# Nanobody substitutions against a TIGR03067 domain-containing protein

The target was a TIGR03067 domain-containing protein from Alphaproteobacteria.

Target sequence: MERLGRDAPLPEEMQGRWIDVEDPASELIIQGGEVTCFEQSVAYDYKVVNTDDGALTVSLKIDDQAKEDTFQRSNITELVITPDGDFHAYNVRFASQFERAESQPNGG

Starting nanobody, numbered sequentially: EVQLVESGGGLVQPGRSLTLSCAASGFSYRVIIMGWYRQAPGKQRELVAAIMSQNAYYADSVKGRFTISRDNAKNSIYLQMNSLRPEDTALYYCAATEAGSNEDYWGQGTQVTVSS

Computed backbone of the complex, before any changes:
């Protein structure tokens, strides 16, 4: 379990462009520490990287507890690569599986 | 076969504490979200608290009083309920979301009754 600041990159395995397997219009872009979903950057303060039973997980976190409800309902806040290599991103309201876009214009 | 087994409900006086437990088993894929919902008579089921990898969510009505936690070794989650109020009286359900199937699974519920 490792706490990283906002500017530190997410794990290399997560870098790049991703498309929701059930909704091709839903795009997730990870570049360094920036996470962009549906053309909007997730506003977060730090992240926690963990390996849990072979899964690589990243939790996006904020410092301001008064904004926690809106943050967790309105943004992807959790990202996981399972031991089988599948990429999932989710929050308290929804969960989606993503696959890499046809090309990787930026391998991160 | 997927099973969620709740325990820890009961009758308590206002201001007291209870700990609910939920043991999970039988999943084919990683469980990415686990949480507690509650339903009071005549009301709709509501999300009380949820836990993910390193994030936890709480409904406004329970913030500061309830704490959700996870024990990966026991494949279990817990809800520590402090400063209980009569308004917390409800049937509490454990729920889980499985990554591969995106299916939601529910326990049978455990009753919490807070009464003078």
């Amino acid at each position: 379990m490792e706490r990283l600041g906002r500017d530190a990159p997410l794990p290399e395995e997560m870098q790049g462009r991703w498309i929701d397997v059930e909704d091709p219009a839903s795009e997730l872009i990870i570049q360094g520490g920036e996470v962009t979903c549906f053309e909007q950057s997730v506003a977060y303060d730090y992240k926690v990287v963990n390996t849990d039973d072979g899964a690589l997980t990243v939790s996006l976190k904020i410092d301001d507890q008064a904004k926690e409800d809106t943050f967790q309902r309105s943004n992807i806040t959790e990202l996981v690569i399972t031991p089988d290599g599948d990429f999932h991103a989710y929050n308290v309201r929804f969960a989606s599986q993503f696959e890499r876009a046809e090309s990787q214009p930026n391998g991160g | 076969e997927v099973q969620l087994v709740e325990s820890g409900g009961g009758l308590v006086q206002p201001g007291r504490s209870l700990t609910l437990s939920c043991a999970a088993s039988g999943f084919s894929y990683r469980v990415i979200i686990m949480g507690w919902y509650r339903q009071a008579p005549g009301k709709q089921r509501e999300l009380v608290a949820a836990i993910m990898s390193q994030n936890a969510y709480y409904a406004d009505s329970v913030k500061g009083r309830f704490t959700i936690s996870r024990d990966n070794a026991k494949n279990s989650i817990y809800l520590q309920m402090n400063s209980l109020r009569p308004e917390d009286t409800a049937l509490y359900y454990c729920a889980a979301t499985e990554a591969g199937s995106n299916e939601d699974y529910w326990g049978q519920g455990t009753q919490v009754t807070v009464s003078s």

All structures, and all gains, losses and ties in binding, were computed rather than measured.

## Trial 1: I32F, S53R, Q54Y

On this prediction, I32F, S53R and Q54Y would make binding stronger than in the starting design. Binder Arg53 kept serine's hydrogen bond to target Thr57 and added a salt bridge to Asp53. Binder Tyr54 traded target Val48 and Ser59 for Asn50, Thr57 and Glu78, while binder Phe32 lost isoleucine's contact with target Tyr90. The pose also shifted, further blurring individual contributions. This variant became the template, the best design so far and the basis for further substitutions.

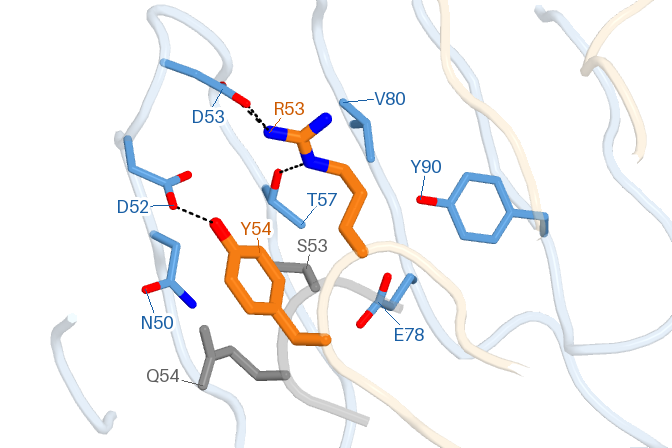
Q54Y and S53R (old side chains gray, new orange) with target Asn50, Asp53, Thr57 and Glu78 (blue). In every panel, a dashed line is a polar contact in that particular model; only those that persist from model to model count as bonds in the text.

## Trial 2: I33Y, N55Y

Against the template, the I33Y/N55Y variant lost heavily on predicted affinity. Binder Ile33 had touched target Val92, and binder Asn55 had hydrogen-bonded to target Lys61 and the nearby backbone. The variant could not be placed reliably, so crowding by the tyrosines was only a possibility.

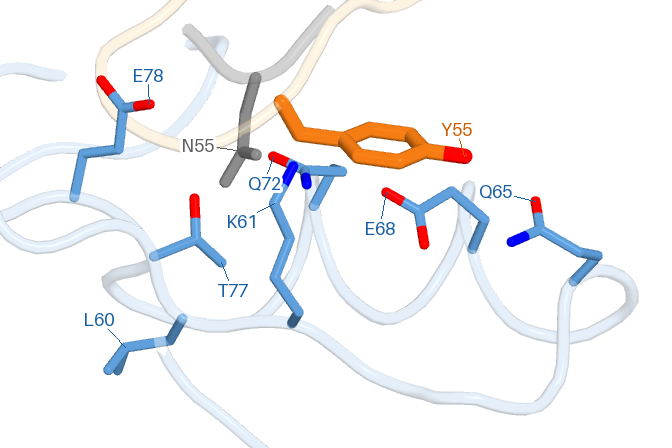
N55Y overlaid on the template's pose, with target Leu60, Lys61, Thr77 and Glu78.

## Trial 3: Y54I, T97L

The modelled interaction of the Y54I/T97L variant gained strength over the template. Binder Ile54 kept tyrosine's contacts with target Asn50 and Thr57 and added Met1, Val48 and Ser59. Binder Leu97 reached target Phe94 and Ala95, where threonine had lacked a stable partner. Binder Phe32 also settled against target Thr82, His88 and Tyr90, as binder Val31 lost its contacts. Better nonpolar packing plausibly explained the gain, and both substitutions were carried forward.

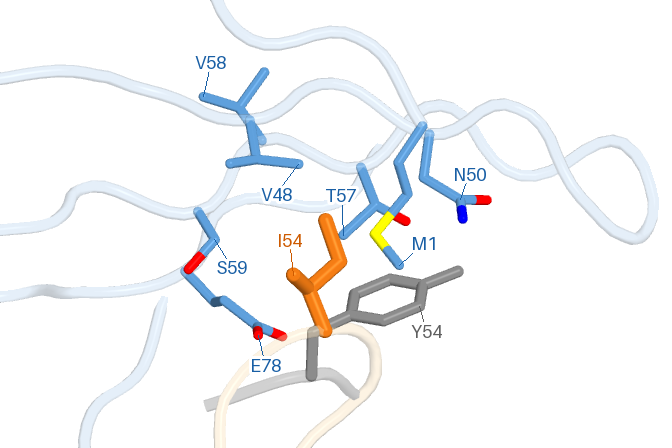
Y54I with target Met1, Val48, Asn50, Thr57 and Ser59.

## Trial 4: Y29E, Y57L, L97R

When Y29E, Y57L and L97R were assessed, the binder was predicted to underperform the template badly. No dependable pose emerged. Binder Tyr29 had only grazed the target, but binder Tyr57 had made hydrogen bonds to target Asp69 and Arg73 that leucine could not supply. L97R may also have brought a charge against nonpolar target Phe94.

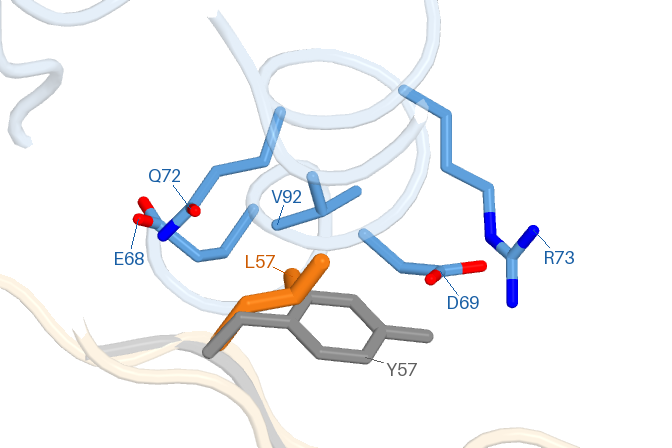
Y57L overlaid on the template's pose, with target Asp69, Gln72, Arg73 and Val92.

## Trial 5: F32K, M52L

The binder was modified through F32K and M52L, and its computed affinity fell sharply. Binder Lys32 lost the ring's packing against target Val80, Thr82, His88 and Tyr90, whereas binder Leu52 retained methionine's contacts with target Glu78 and Tyr90. This suggested the missing ring as the cause, without isolating it.

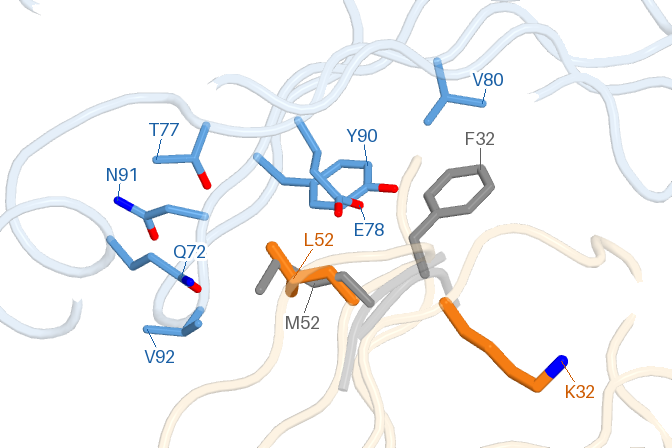
M52L and F32K with target Glu78, Val80, Tyr90 and Asn91.

## Trial 6: M52K, L97A

With M52K and L97A in place, the binder was expected to fall far short of the template. Its placement was uncertain. Lysine may have been costly to bury where binder Met52 had met target Glu78 and Tyr90, and alanine was probably too short to replace binder Leu97 against target Phe94.

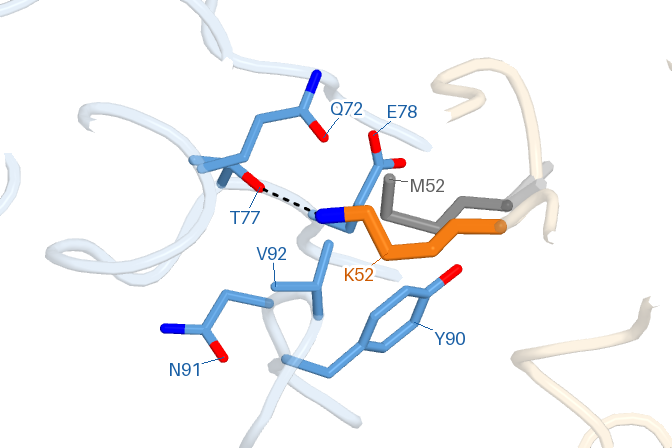
M52K with target Glu78, Tyr90 and Val92.

## Trial 7: I33E, N55D

By this estimate, I33E and N55D would make binding weaker. Binder Asp55 turned asparagine's hydrogen bond with target Lys61 into a salt bridge, but lay near target Glu68 and Glu78, whose repulsion may have offset it. Binder Glu33 lost isoleucine's contact with target Tyr90. The pose shifted, and binder Phe32 left target Thr82 and His88.

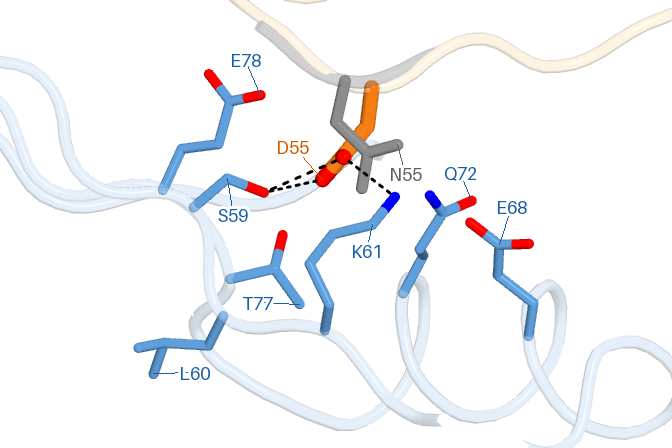
N55D with target Ser59, Lys61, Glu68 and Glu78.

## Trial 8: F32K, R53S, I54E

Against the template, the F32K/R53S/I54E variant lost by a wide margin on computed affinity. The model gave no trustworthy arrangement. Possible causes included removing the ring from target His88 and Tyr90, losing arginine's reach to the target Asp52 backbone, and placing a charge beside target Met1 and Val48.

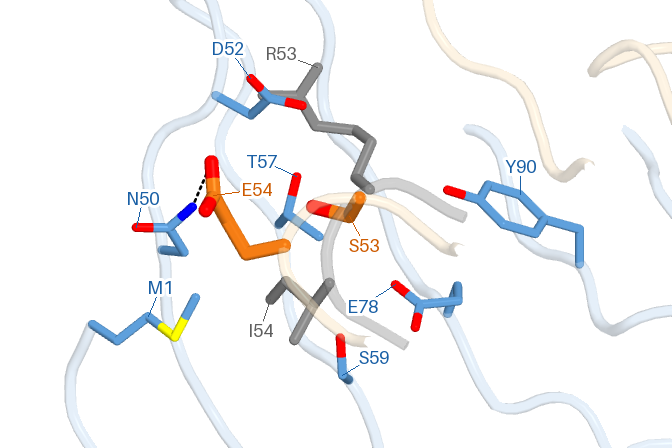
I54E and R53S with target Met1, Asn50, Asp52 and Thr57.

## Trial 9: N55S, Y58L

The predicted interaction of the N55S/Y58L variant gained strength over the template. Binder Ser55 kept asparagine's hydrogen bonds to target Lys61 and Glu78 and added one to Ser59, suggesting that a small hydroxyl suited this polar site. Binder position 58 made no lasting target contact before or after, though an indirect effect remained possible. Both substitutions joined the template.

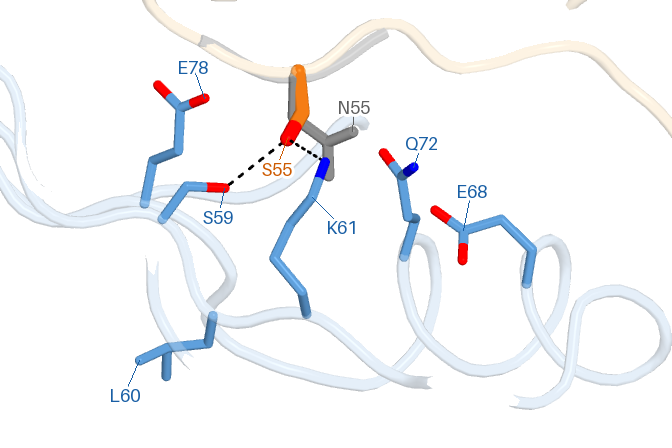
N55S with target Ser59, Lys61 and Glu78.

## Trial 10: R53G, I54D

Assessed with R53G and I54D, the binder greatly underperformed the template in the prediction. Its pose was unresolved. Glycine removed the side chain that had rested on target Thr57 and Val80, and aspartate probably suited the surface around target Met1 and Val48 less well than isoleucine.

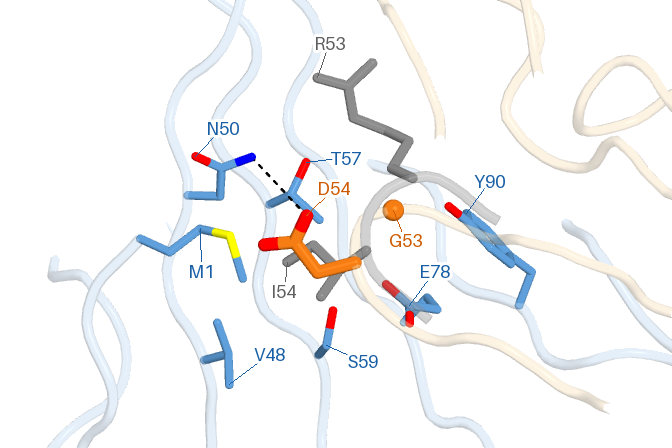
I54D and R53G with target Met1, Val48, Thr57 and Glu78.

## Trial 11: F32S, S55H

F32S and S55H were introduced, and predicted affinity fell. Binder Ser32 still touched target Tyr90 but lost Thr82 and His88. Binder His55 exchanged serine's hydrogen bonds to target Ser59 and Lys61 for one to Gln72, which lost its bond to the backbone of binder Ala56. Either substitution could have been responsible.

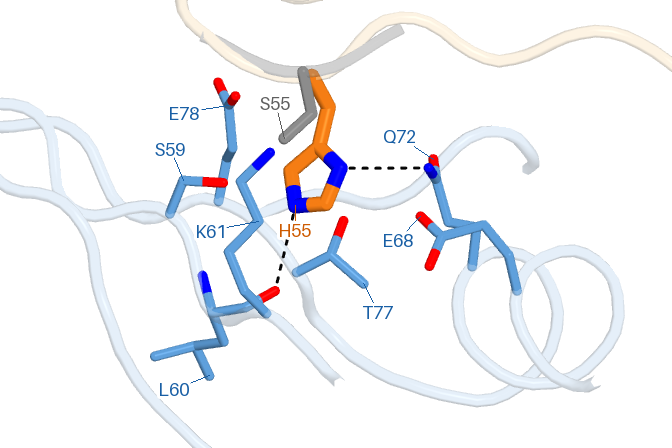
S55H with target Ser59, Lys61 and Gln72.

## Trial 12: I33A, I54S, S55W

With I33A, I54S and S55W in place, the binder was computed to perform far below the template. It could not be positioned with confidence. Shortening the isoleucines presumably reduced packing around target Tyr90 and Val48, while tryptophan may have been too bulky for serine's place beside target Ser59 and Lys61.

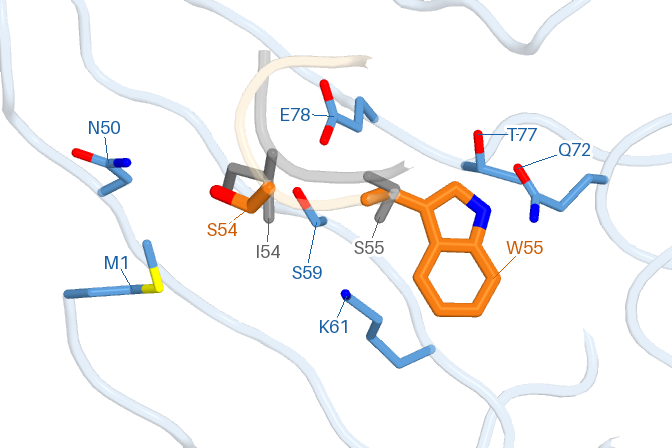
I54S and S55W with target Met1, Asn50, Ser59 and Lys61.

## Trial 13: Y29F, S55Y, A56L

On this prediction, Y29F, S55Y and A56L would make binding much weaker. Binder Tyr55 packed broadly and hydrogen-bonded to target Glu68, but gave up serine's bonds to target Ser59 and Lys61. Binder Leu56 lost the backbone bond to target Gln72, and binder position 29 lost only glancing contacts. The added packing apparently could not compensate.

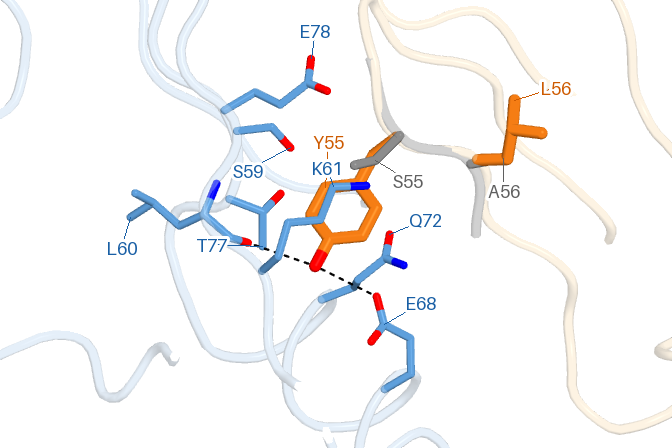
S55Y and A56L with target Ser59, Lys61, Glu68 and Gln72.

## Trial 14: R53G, A99Y

Against the template, the R53G/A99Y variant lost heavily on modelled affinity. No reliable complex was obtained. Glycine could not reproduce arginine's side-chain hydrogen bonds to target Asp52 and Thr57, and tyrosine may have overfilled the space where binder Ala99 had met target His88 and Ala95.

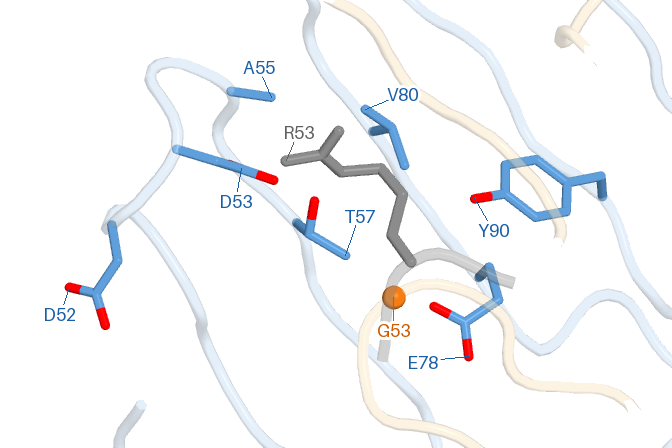
R53G with target Asp52, Thr57 and Val80.

## Trial 15: A56T, L97I

The computed interaction of the A56T/L97I variant roughly kept the template's strength. Binder Thr56 preserved the backbone bond to target Gln72. Binder Ile97 stayed on target Phe94 while exchanging Ala95 for Arg93, suggesting that a similarly sized aliphatic group could serve. The template was left unchanged.

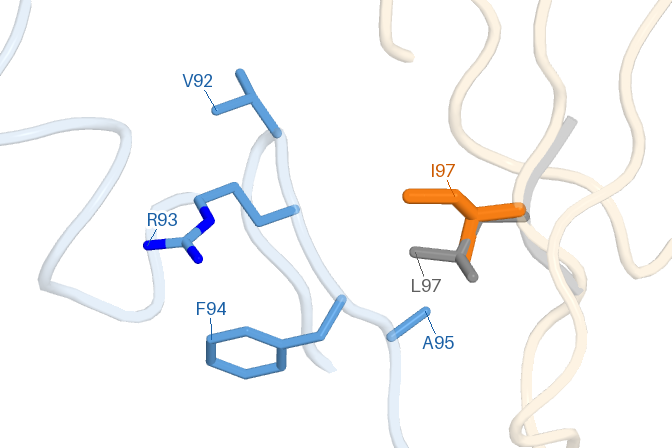
L97I with target Arg93, Phe94 and Ala95.

## Trial 16: Y57R, G100A

When Y57R and G100A were assessed, the binder was predicted to underperform the template severely. Binder Arg57 formed a salt bridge with target Asp69, but approached the like-charged Arg73 and lost tyrosine's packing against Gln72 and Val92. Binder Phe32 also left target His88 and Tyr90. Binder position 100 only brushed the target with either residue.

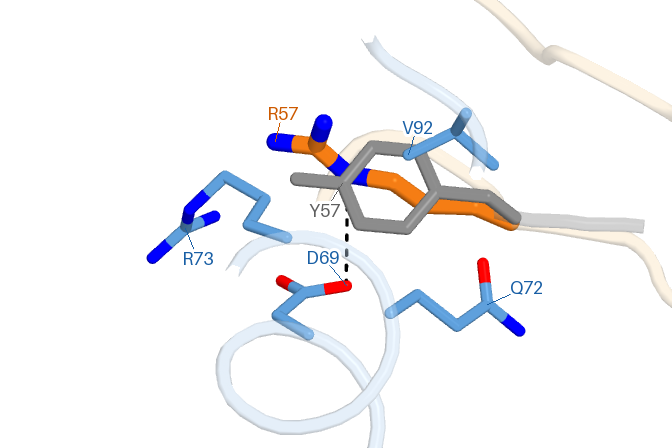
Y57R with target Asp69, Gln72, Arg73 and Val92.

## Final design

The best design came from trial 9 and differed from the start by I32F, S53R, Q54I, N55S, Y58L and T97L. Its predicted binding was far better than the starting nanobody's, with moderate confidence in the modelled interface.

Final sequence: EVQLVESGGGLVQPGRSLTLSCAASGFSYRVFIMGWYRQAPGKQRELVAAIMRISAYLADSVKGRFTISRDNAKNSIYLQMNSLRPEDTALYYCAALEAGSNEDYWGQGTQVTVSS

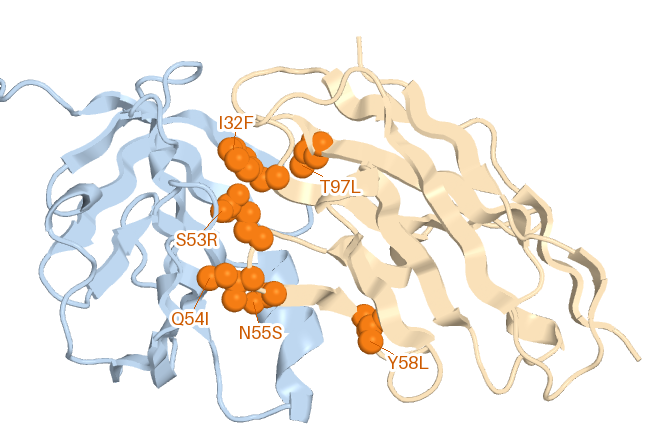
The final complex, with the target pale blue, the binder pale orange and side chains differing from the start as orange spheres.

## What the predictions favored

Substitutions always came in groups, so these preferences were inferred.

The binder's CDR2 carried much of the interface. The predictions favored a long hydrogen-bond donor, arginine, at 53 for target Asp52 and Thr57, and a branched hydrophobe, isoleucine, at 54 for target Met1 and Val48. Position 55 did best with a small, neutral serine bonding to target Ser59 and Lys61. Tyrosine at 57 could engage both target Asp69 and Arg73 without repelling either.

Nonpolar packing completed the site: phenylalanine at binder position 32, isoleucine at 33 and methionine at 52 around target Tyr90, leucine or isoleucine at 97 against target Phe94, and a small alanine at 99 beside target His88.

The predictions disfavored variants with bulky rings at binder positions 55 or 99, shortened side chains at 32, 53 or 54, or new charges at 32, 33, 52, 54 or 97. Charges at 55 and 57 also looked best avoided, since each gained a salt bridge only by sitting near a like charge on the target.